# Mutating a nanobody against a Bradyrhizobium SET domain protein

The target is a SET domain-containing protein from Bradyrhizobium: MSQTNNVSKPPDRIYVGRSKINGFGLFSRRTITRGNVIEKLEGAVGPLATKRTIQIDRDKHLCSEYIDFLNHCCRPNARLRVEGRGIVLIAIEEIGRDRDEVTIDYNCSEYSLAESFSCRCCEPARFIGGYRHLLETGQGDYLSRIEQFALPHLLSISSEYLSHN

The starting nanobody, numbered sequentially rather than by an antibody scheme, is: EVQLVESGGRLVRTGGSLRLSCAASGSSVIDYTMGWFRQAPGKEREVVALIKEGTTSTWHADFVKGRFTISRDNAKNTVYLQMNSLKPEDTAVYYCAAHENSNDKYYWGQGTQVTVSS

Every structure and every effect on binding here comes from a computer model's assessment of the interface, not from measurement.

1. The first candidate is Lys52Phe in the binder's CDR2 loop. The lysine forms a salt bridge with target Asp68 and rests against Phe69 and the like-charged Arg52. Does the mutation improve predicted binding? No, it makes it far worse, and the starting sequence remains the working design. The model cannot place this nanobody reliably, but losing the partner for Asp68 is a plausible cause.

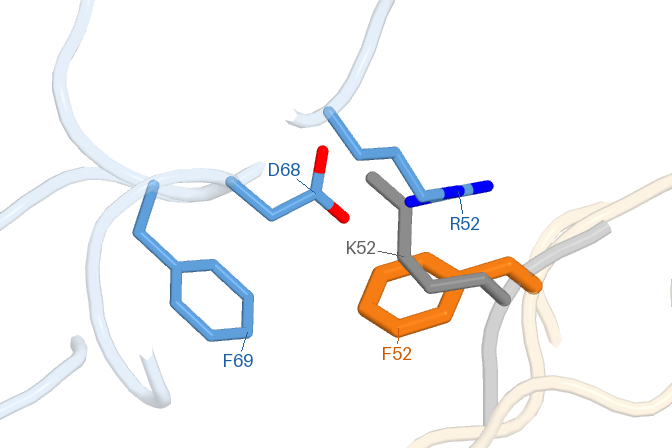
Lys52Phe near target Arg52, Asp68 and Phe69, with the old side chain gray, the new one orange and target residues blue. Each close-up shows one of several predicted models, with close polar atoms joined by dashes; the discussion ignores those that don't recur across predictions.

2. Lys52His gives that same Asp68 partner a small polar ring. Does it weaken or strengthen the modelled grip? Neither, the grip is essentially unchanged, so lysine stays. Histidine touches target Phe69 and hydrogen-bonds to Arg52 and Asp68, which suggests that polar bonds can stand in for the salt bridge.

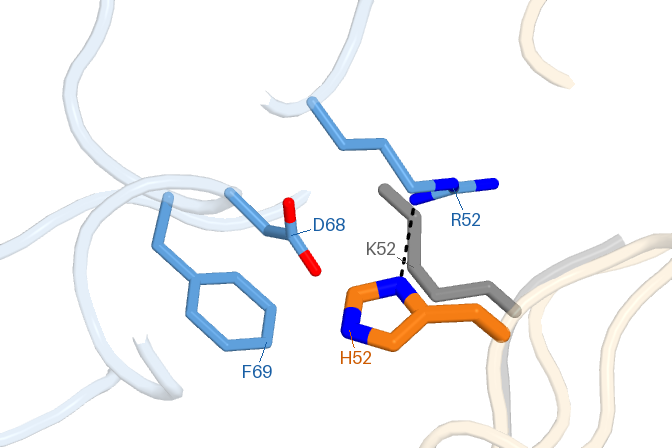
Lys52His beside target Arg52, Asp68 and Phe69.

3. In CDR3, Tyr106His replaces a ring that lies against target Arg18, Gly23 and Phe24 and hydrogen-bonds to the Gly23 backbone. Is it predicted to be deleterious to binding? Yes, severely, and it is dropped. No trustworthy arrangement of the complex emerges. Histidine may be too small and polar to cover this patch.

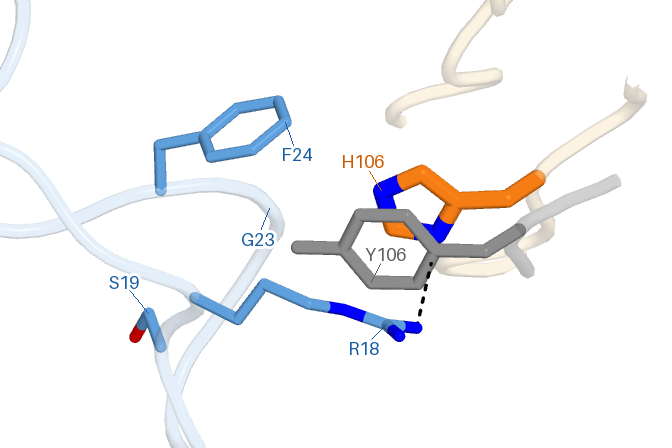
Tyr106His with target Arg18, Ser19, Gly23 and Phe24.

4. Asn103Glu adds negative charge at a CDR3 position that only grazes target Arg120. Might this candidate be expected to bind more poorly? No, binding should be similar, and the working design stands. The glutamate finds no lasting partner, and binder Lys52 stops resting on target Arg52. A nearby opposite charge apparently does not guarantee a salt bridge.

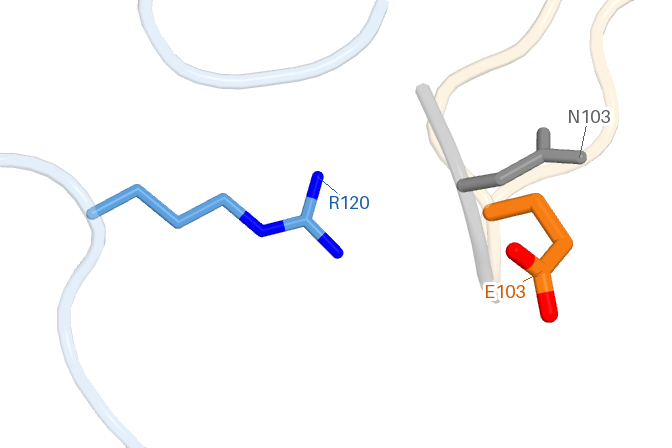
Asn103Glu near target Arg120.

5. Thr55Tyr in CDR2 comes with Asp104Glu in CDR3. The threonine touches target Arg52, while the aspartate touches Asn22 and hydrogen-bonds to the Gly23 backbone. Does the pair push predicted affinity up or down? Down, so neither is kept. The tyrosine reaches target Lys51 as well as Arg52, and the glutamate adds a salt bridge to Arg120. However, binder Val47 loses target Gly17 and binder Lys52 parts from target Arg52, so the larger side chains may shift the fit elsewhere.

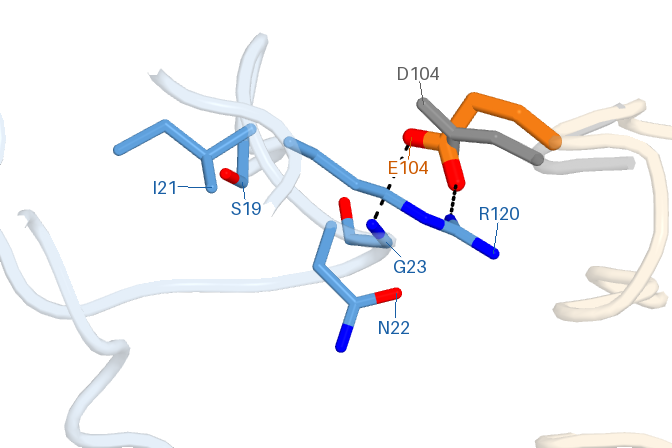
Asp104Glu among target Ser19, Ile21, Asn22, Gly23 and Arg120.

6. Thr33Leu enlarges a CDR1 residue that sits on target Phe24, while Lys52Ser shortens the one paired with Asp68. Is predicted binding better afterwards, or not? It is far worse, and both are discarded. The model finds no convincing placement. Crowding at Phe24 or losing the salt bridge could be responsible, and this candidate cannot separate them.

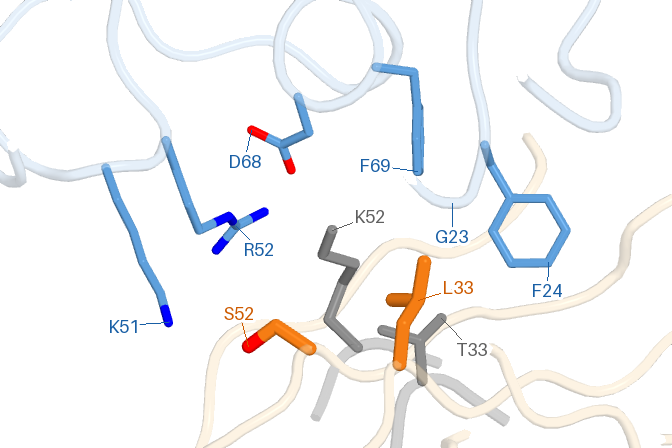
Lys52Ser and Thr33Leu with target residues including Phe24, Arg52, Asp68 and Phe69.

7. Leu50Val trims a CDR2 side chain touching target Phe24 and Phe69, and Asp104Asn neutralizes the CDR3 residue beside Asn22 and Gly23. Do they improve predicted binding? Yes, and both enter the working design. Valine still reaches the phenylalanines, although binder His99 loses touch with Phe24. Asparagine keeps the Gly23 bond, adds a hydrogen bond to the Ile21 backbone and trades Asn22 for Arg120. An amide can donate hydrogen bonds, which may suit this target loop, but either mutation could explain the gain.

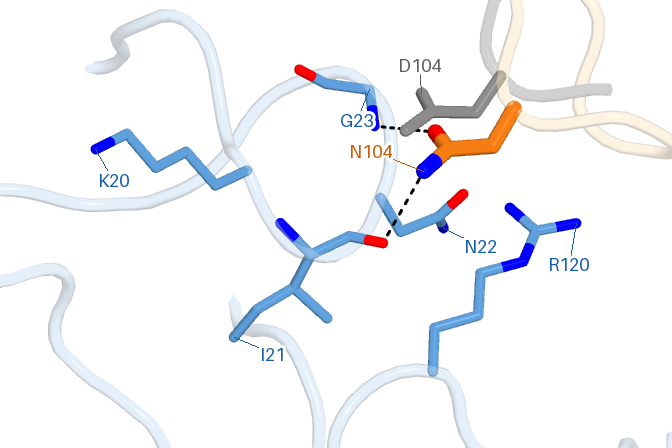
Asp104Asn beside target Lys20, Ile21, Asn22, Gly23 and Arg120.

8. Trp59Tyr shrinks a CDR2 ring that spans target Tyr15, Val16, Glu65, Tyr66 and Phe69. Does the computed grip weaken or strengthen? It strengthens, and Tyr59 is carried forward. Tyrosine gives up Tyr15, keeps the other neighbors and hydrogen-bonds to the Val16 backbone. The smaller ring may settle more comfortably between the target's strand and helix.

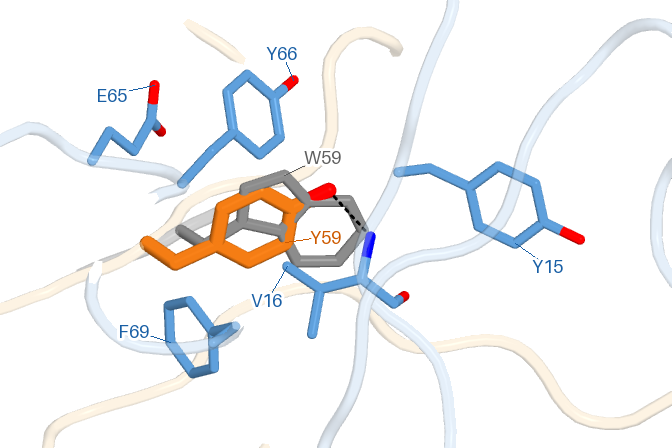
Trp59Tyr with target Tyr15, Val16, Glu65, Tyr66 and Phe69.

9. Lys52Phe returns on the updated working design, where the lysine still pairs with target Asp68 and touches Phe69. Is it deleterious to modelled binding here? Yes, so lysine is retained. The ring lies against Asp68 and Phe69 but offers the acid no polar partner, a likely cost. Binder Tyr59 also loses its backbone bond, and binder Thr55 and Asp62 lose target Arg52 and Pro11, respectively.

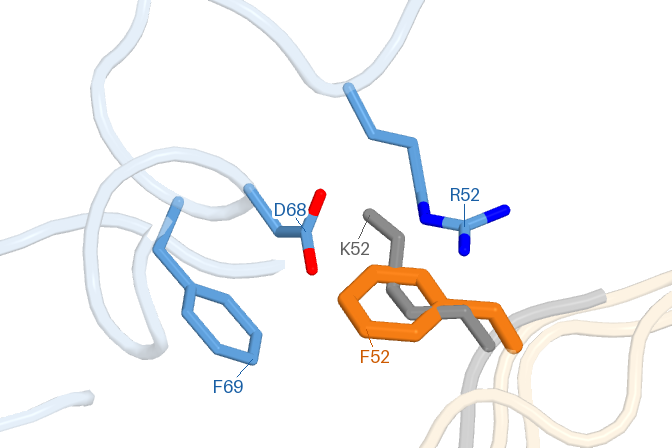
Lys52Phe next to target Arg52, Asp68 and Phe69.

10. Ser57Tyr in CDR2 is paired with Asn101Ser in CDR3. Ser57 only brushes target Arg52 and Asp68, while Asn101 hydrogen-bonds to Asn22 and, through its own backbone, to Arg120. Should we expect poorer binding? No, it should be similar, and neither is adopted. The tyrosine leans on Arg52, while the new serine keeps only the backbone bond. The gain and loss may cancel, or both may matter little.

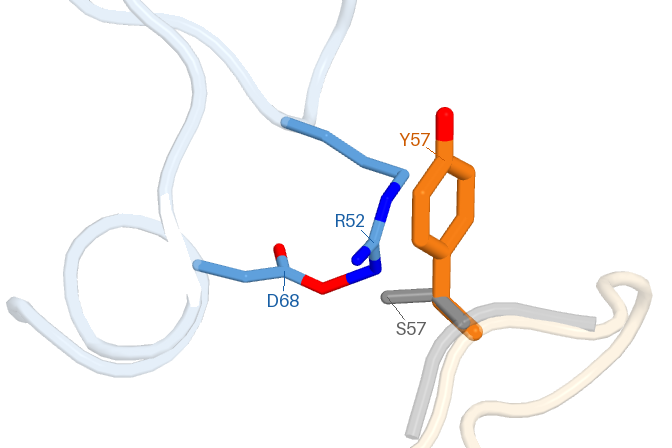
Ser57Tyr near target Arg52 and Asp68.

11. Tyr106Phe removes the hydroxyl from the CDR3 ring that covers target Arg18, Gly23 and Phe24 and bonds to the Gly23 backbone. Does predicted affinity go up or down? Up, and Phe106 joins the working design. The hydrogen bond disappears while the ring keeps its neighbors. Together with the histidine result, this suggests that nonpolar surface is what counts here. The hydroxyl's bond may not have repaid the cost of taking it out of water.

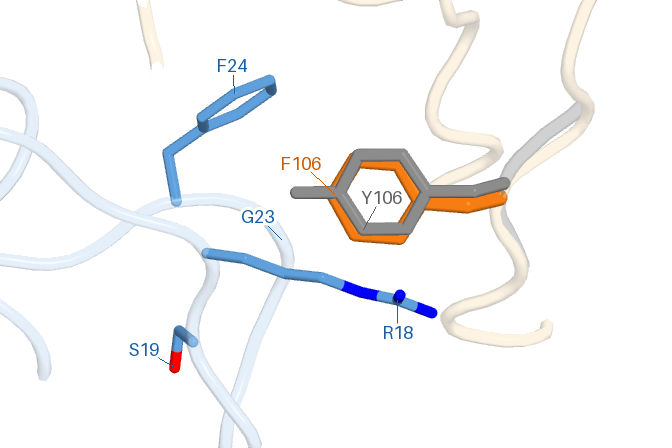
Tyr106Phe with target Arg18, Ser19, Gly23 and Phe24.

12. Tyr59Leu and Phe106Arg replace the binder's rings at two patches, the first on target Val16, Glu65, Tyr66 and Phe69, the second on Arg18, Gly23 and Phe24. Is computed binding better, or not? It is much worse, so both rings stay. The complex is too uncertain for its contacts to be read. Leucine lacks a flat face and arginine brings positive charge toward Arg18, so either could be at fault.

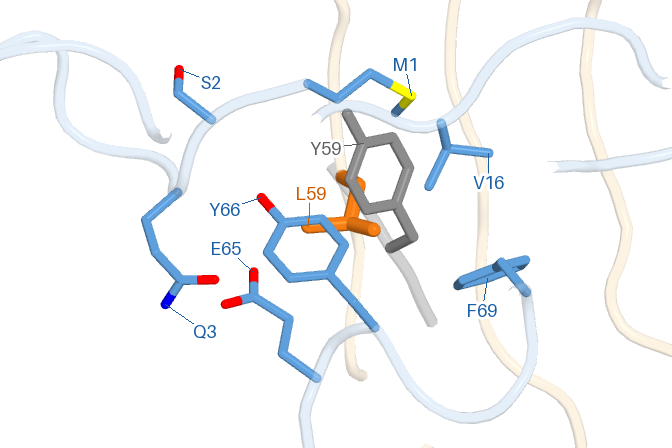
Tyr59Leu with target residues including Val16, Glu65, Tyr66 and Phe69.

13. Tyr59Phe removes the hydroxyl that bonds to the backbone of target Val16. Does it improve predicted binding? No, it is roughly neutral, and tyrosine remains. The ring still meets Val16, Glu65, Tyr66 and Phe69, though the hydrogen bond goes, as does the salt bridge from binder Lys65 to target Asp12. Tyrosine's advantage over tryptophan therefore probably owes more to shape than to that bond.

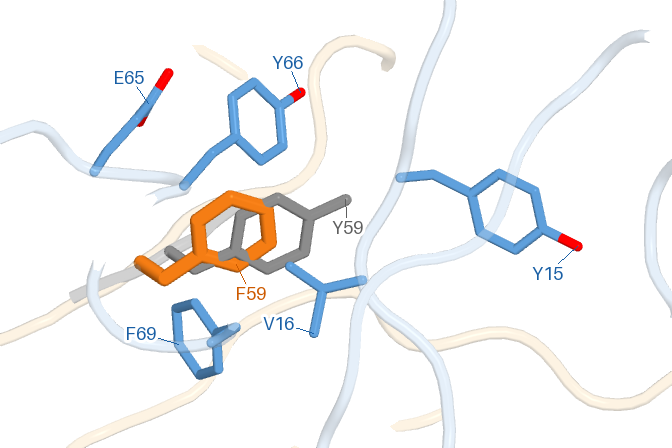
Tyr59Phe among target Tyr15, Val16, Glu65, Tyr66 and Phe69.

14. Tyr59His puts a smaller, more polar ring where tyrosine meets target Val16, Glu65, Tyr66 and Phe69. Does it loosen or tighten the modelled grip? Neither, and the working design is unchanged. Histidine keeps those neighbors and hydrogen-bonds to Glu65 instead of Val16. The backbone of binder His60 also bonds to Glu65, perhaps offsetting contacts that binder Asp62 and Lys65 lose with target Asp12.

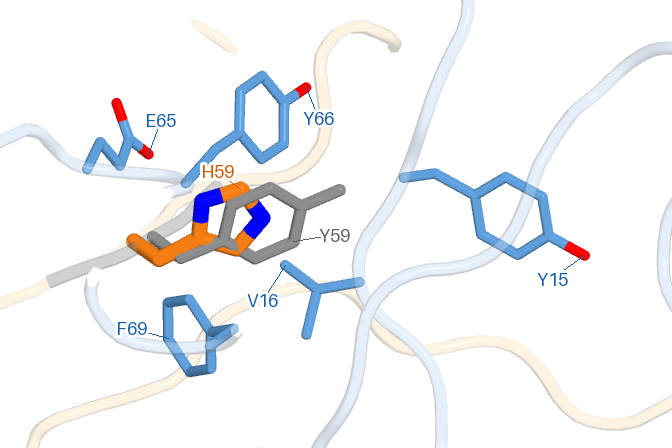
Tyr59His beside target Tyr15, Val16, Glu65, Tyr66 and Phe69.

15. In CDR2, Glu53Gln neutralizes the salt-bridge partner of target Lys51, and Ser57Ala trims a residue that skims Asp68. Is the pair predicted to harm binding? No, it is neutral, and it is not carried forward. Glutamine has no stable contact, alanine just reaches target Arg52 and Asp68, and the backbone of binder His60 gains a bond to Glu65. The Lys51 salt bridge appears dispensable, at least in this combination.

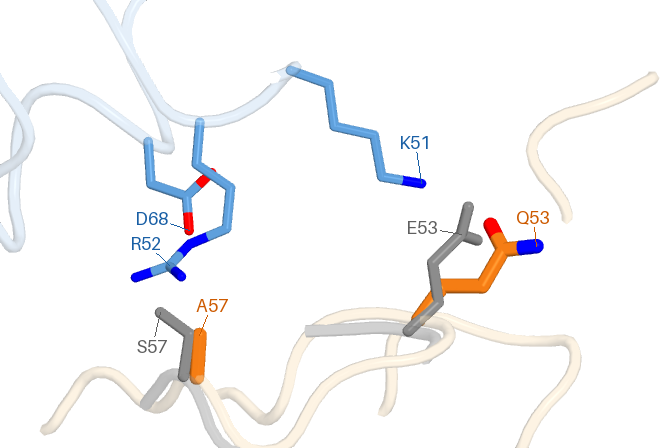
Ser57Ala and Glu53Gln near target Lys51, Arg52 and Asp68.

16. Ser57Asn places an amide where serine makes only glancing contact with target Asp68. Might it be expected to bind more poorly? No, binding should be similar, and serine stays. Asparagine hardly engages target Arg52 or Asp68, which fits a position on the rim of the interface.

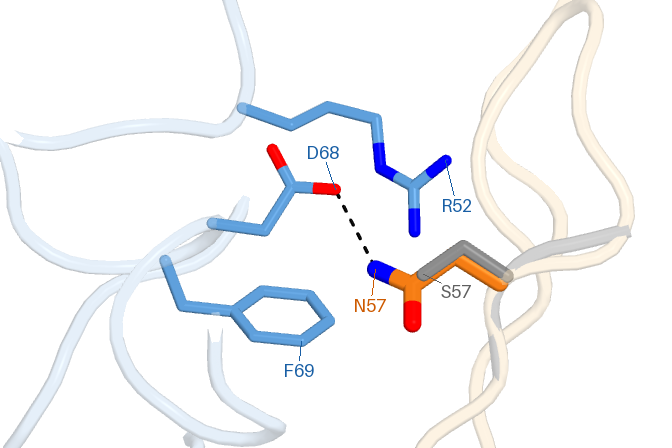
Ser57Asn with target Arg52, Asp68 and Phe69.

The best design overall carries Leu50Val, Trp59Tyr, Asp104Asn and Tyr106Phe. Its interface is modelled with confidence, and it is predicted to bind far better than the starting nanobody: EVQLVESGGRLVRTGGSLRLSCAASGSSVIDYTMGWFRQAPGKEREVVAVIKEGTTSTYHADFVKGRFTISRDNAKNTVYLQMNSLKPEDTAVYYCAAHENSNNKFYWGQGTQVTVSS

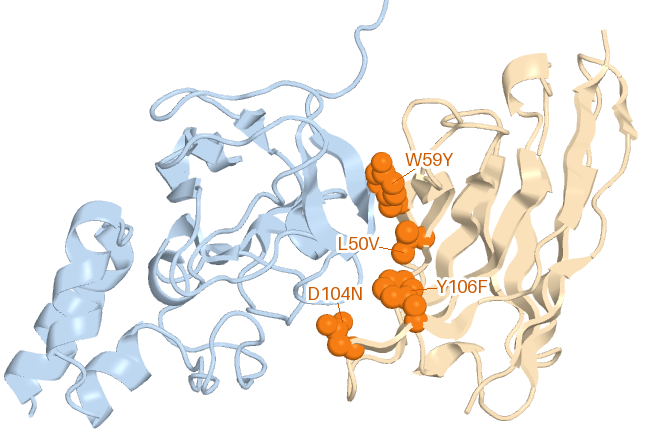
The final complex, with the target pale blue, the binder pale orange and the mutated side chains as orange spheres.

The predictions favor a binder that covers target Phe24, Phe69 and their neighbors with moderately sized, mostly nonpolar side chains. Binder position 106 does best with phenylalanine against target Arg18, Gly23 and Phe24. Position 59 prefers a single aromatic ring, with tyrosine, phenylalanine and histidine about equal, and valine suffices at 50.

Around that core, the favored polar residues are lysine or histidine at 52, facing target Asp68, and asparagine at 104, facing the backbone of Ile21 and Gly23, although its benefit is seen only alongside Val50. Positions 53, 57 and 103 tolerate the changes tried but offer no clear gain.

The predictions argue against phenylalanine at 52 and histidine at 106. They also disfavor three pairs: Thr33Leu with Lys52Ser, Tyr59Leu with Phe106Arg, and Thr55Tyr with Asp104Glu. On this surface, a good fit seems to count for more than extra contacts.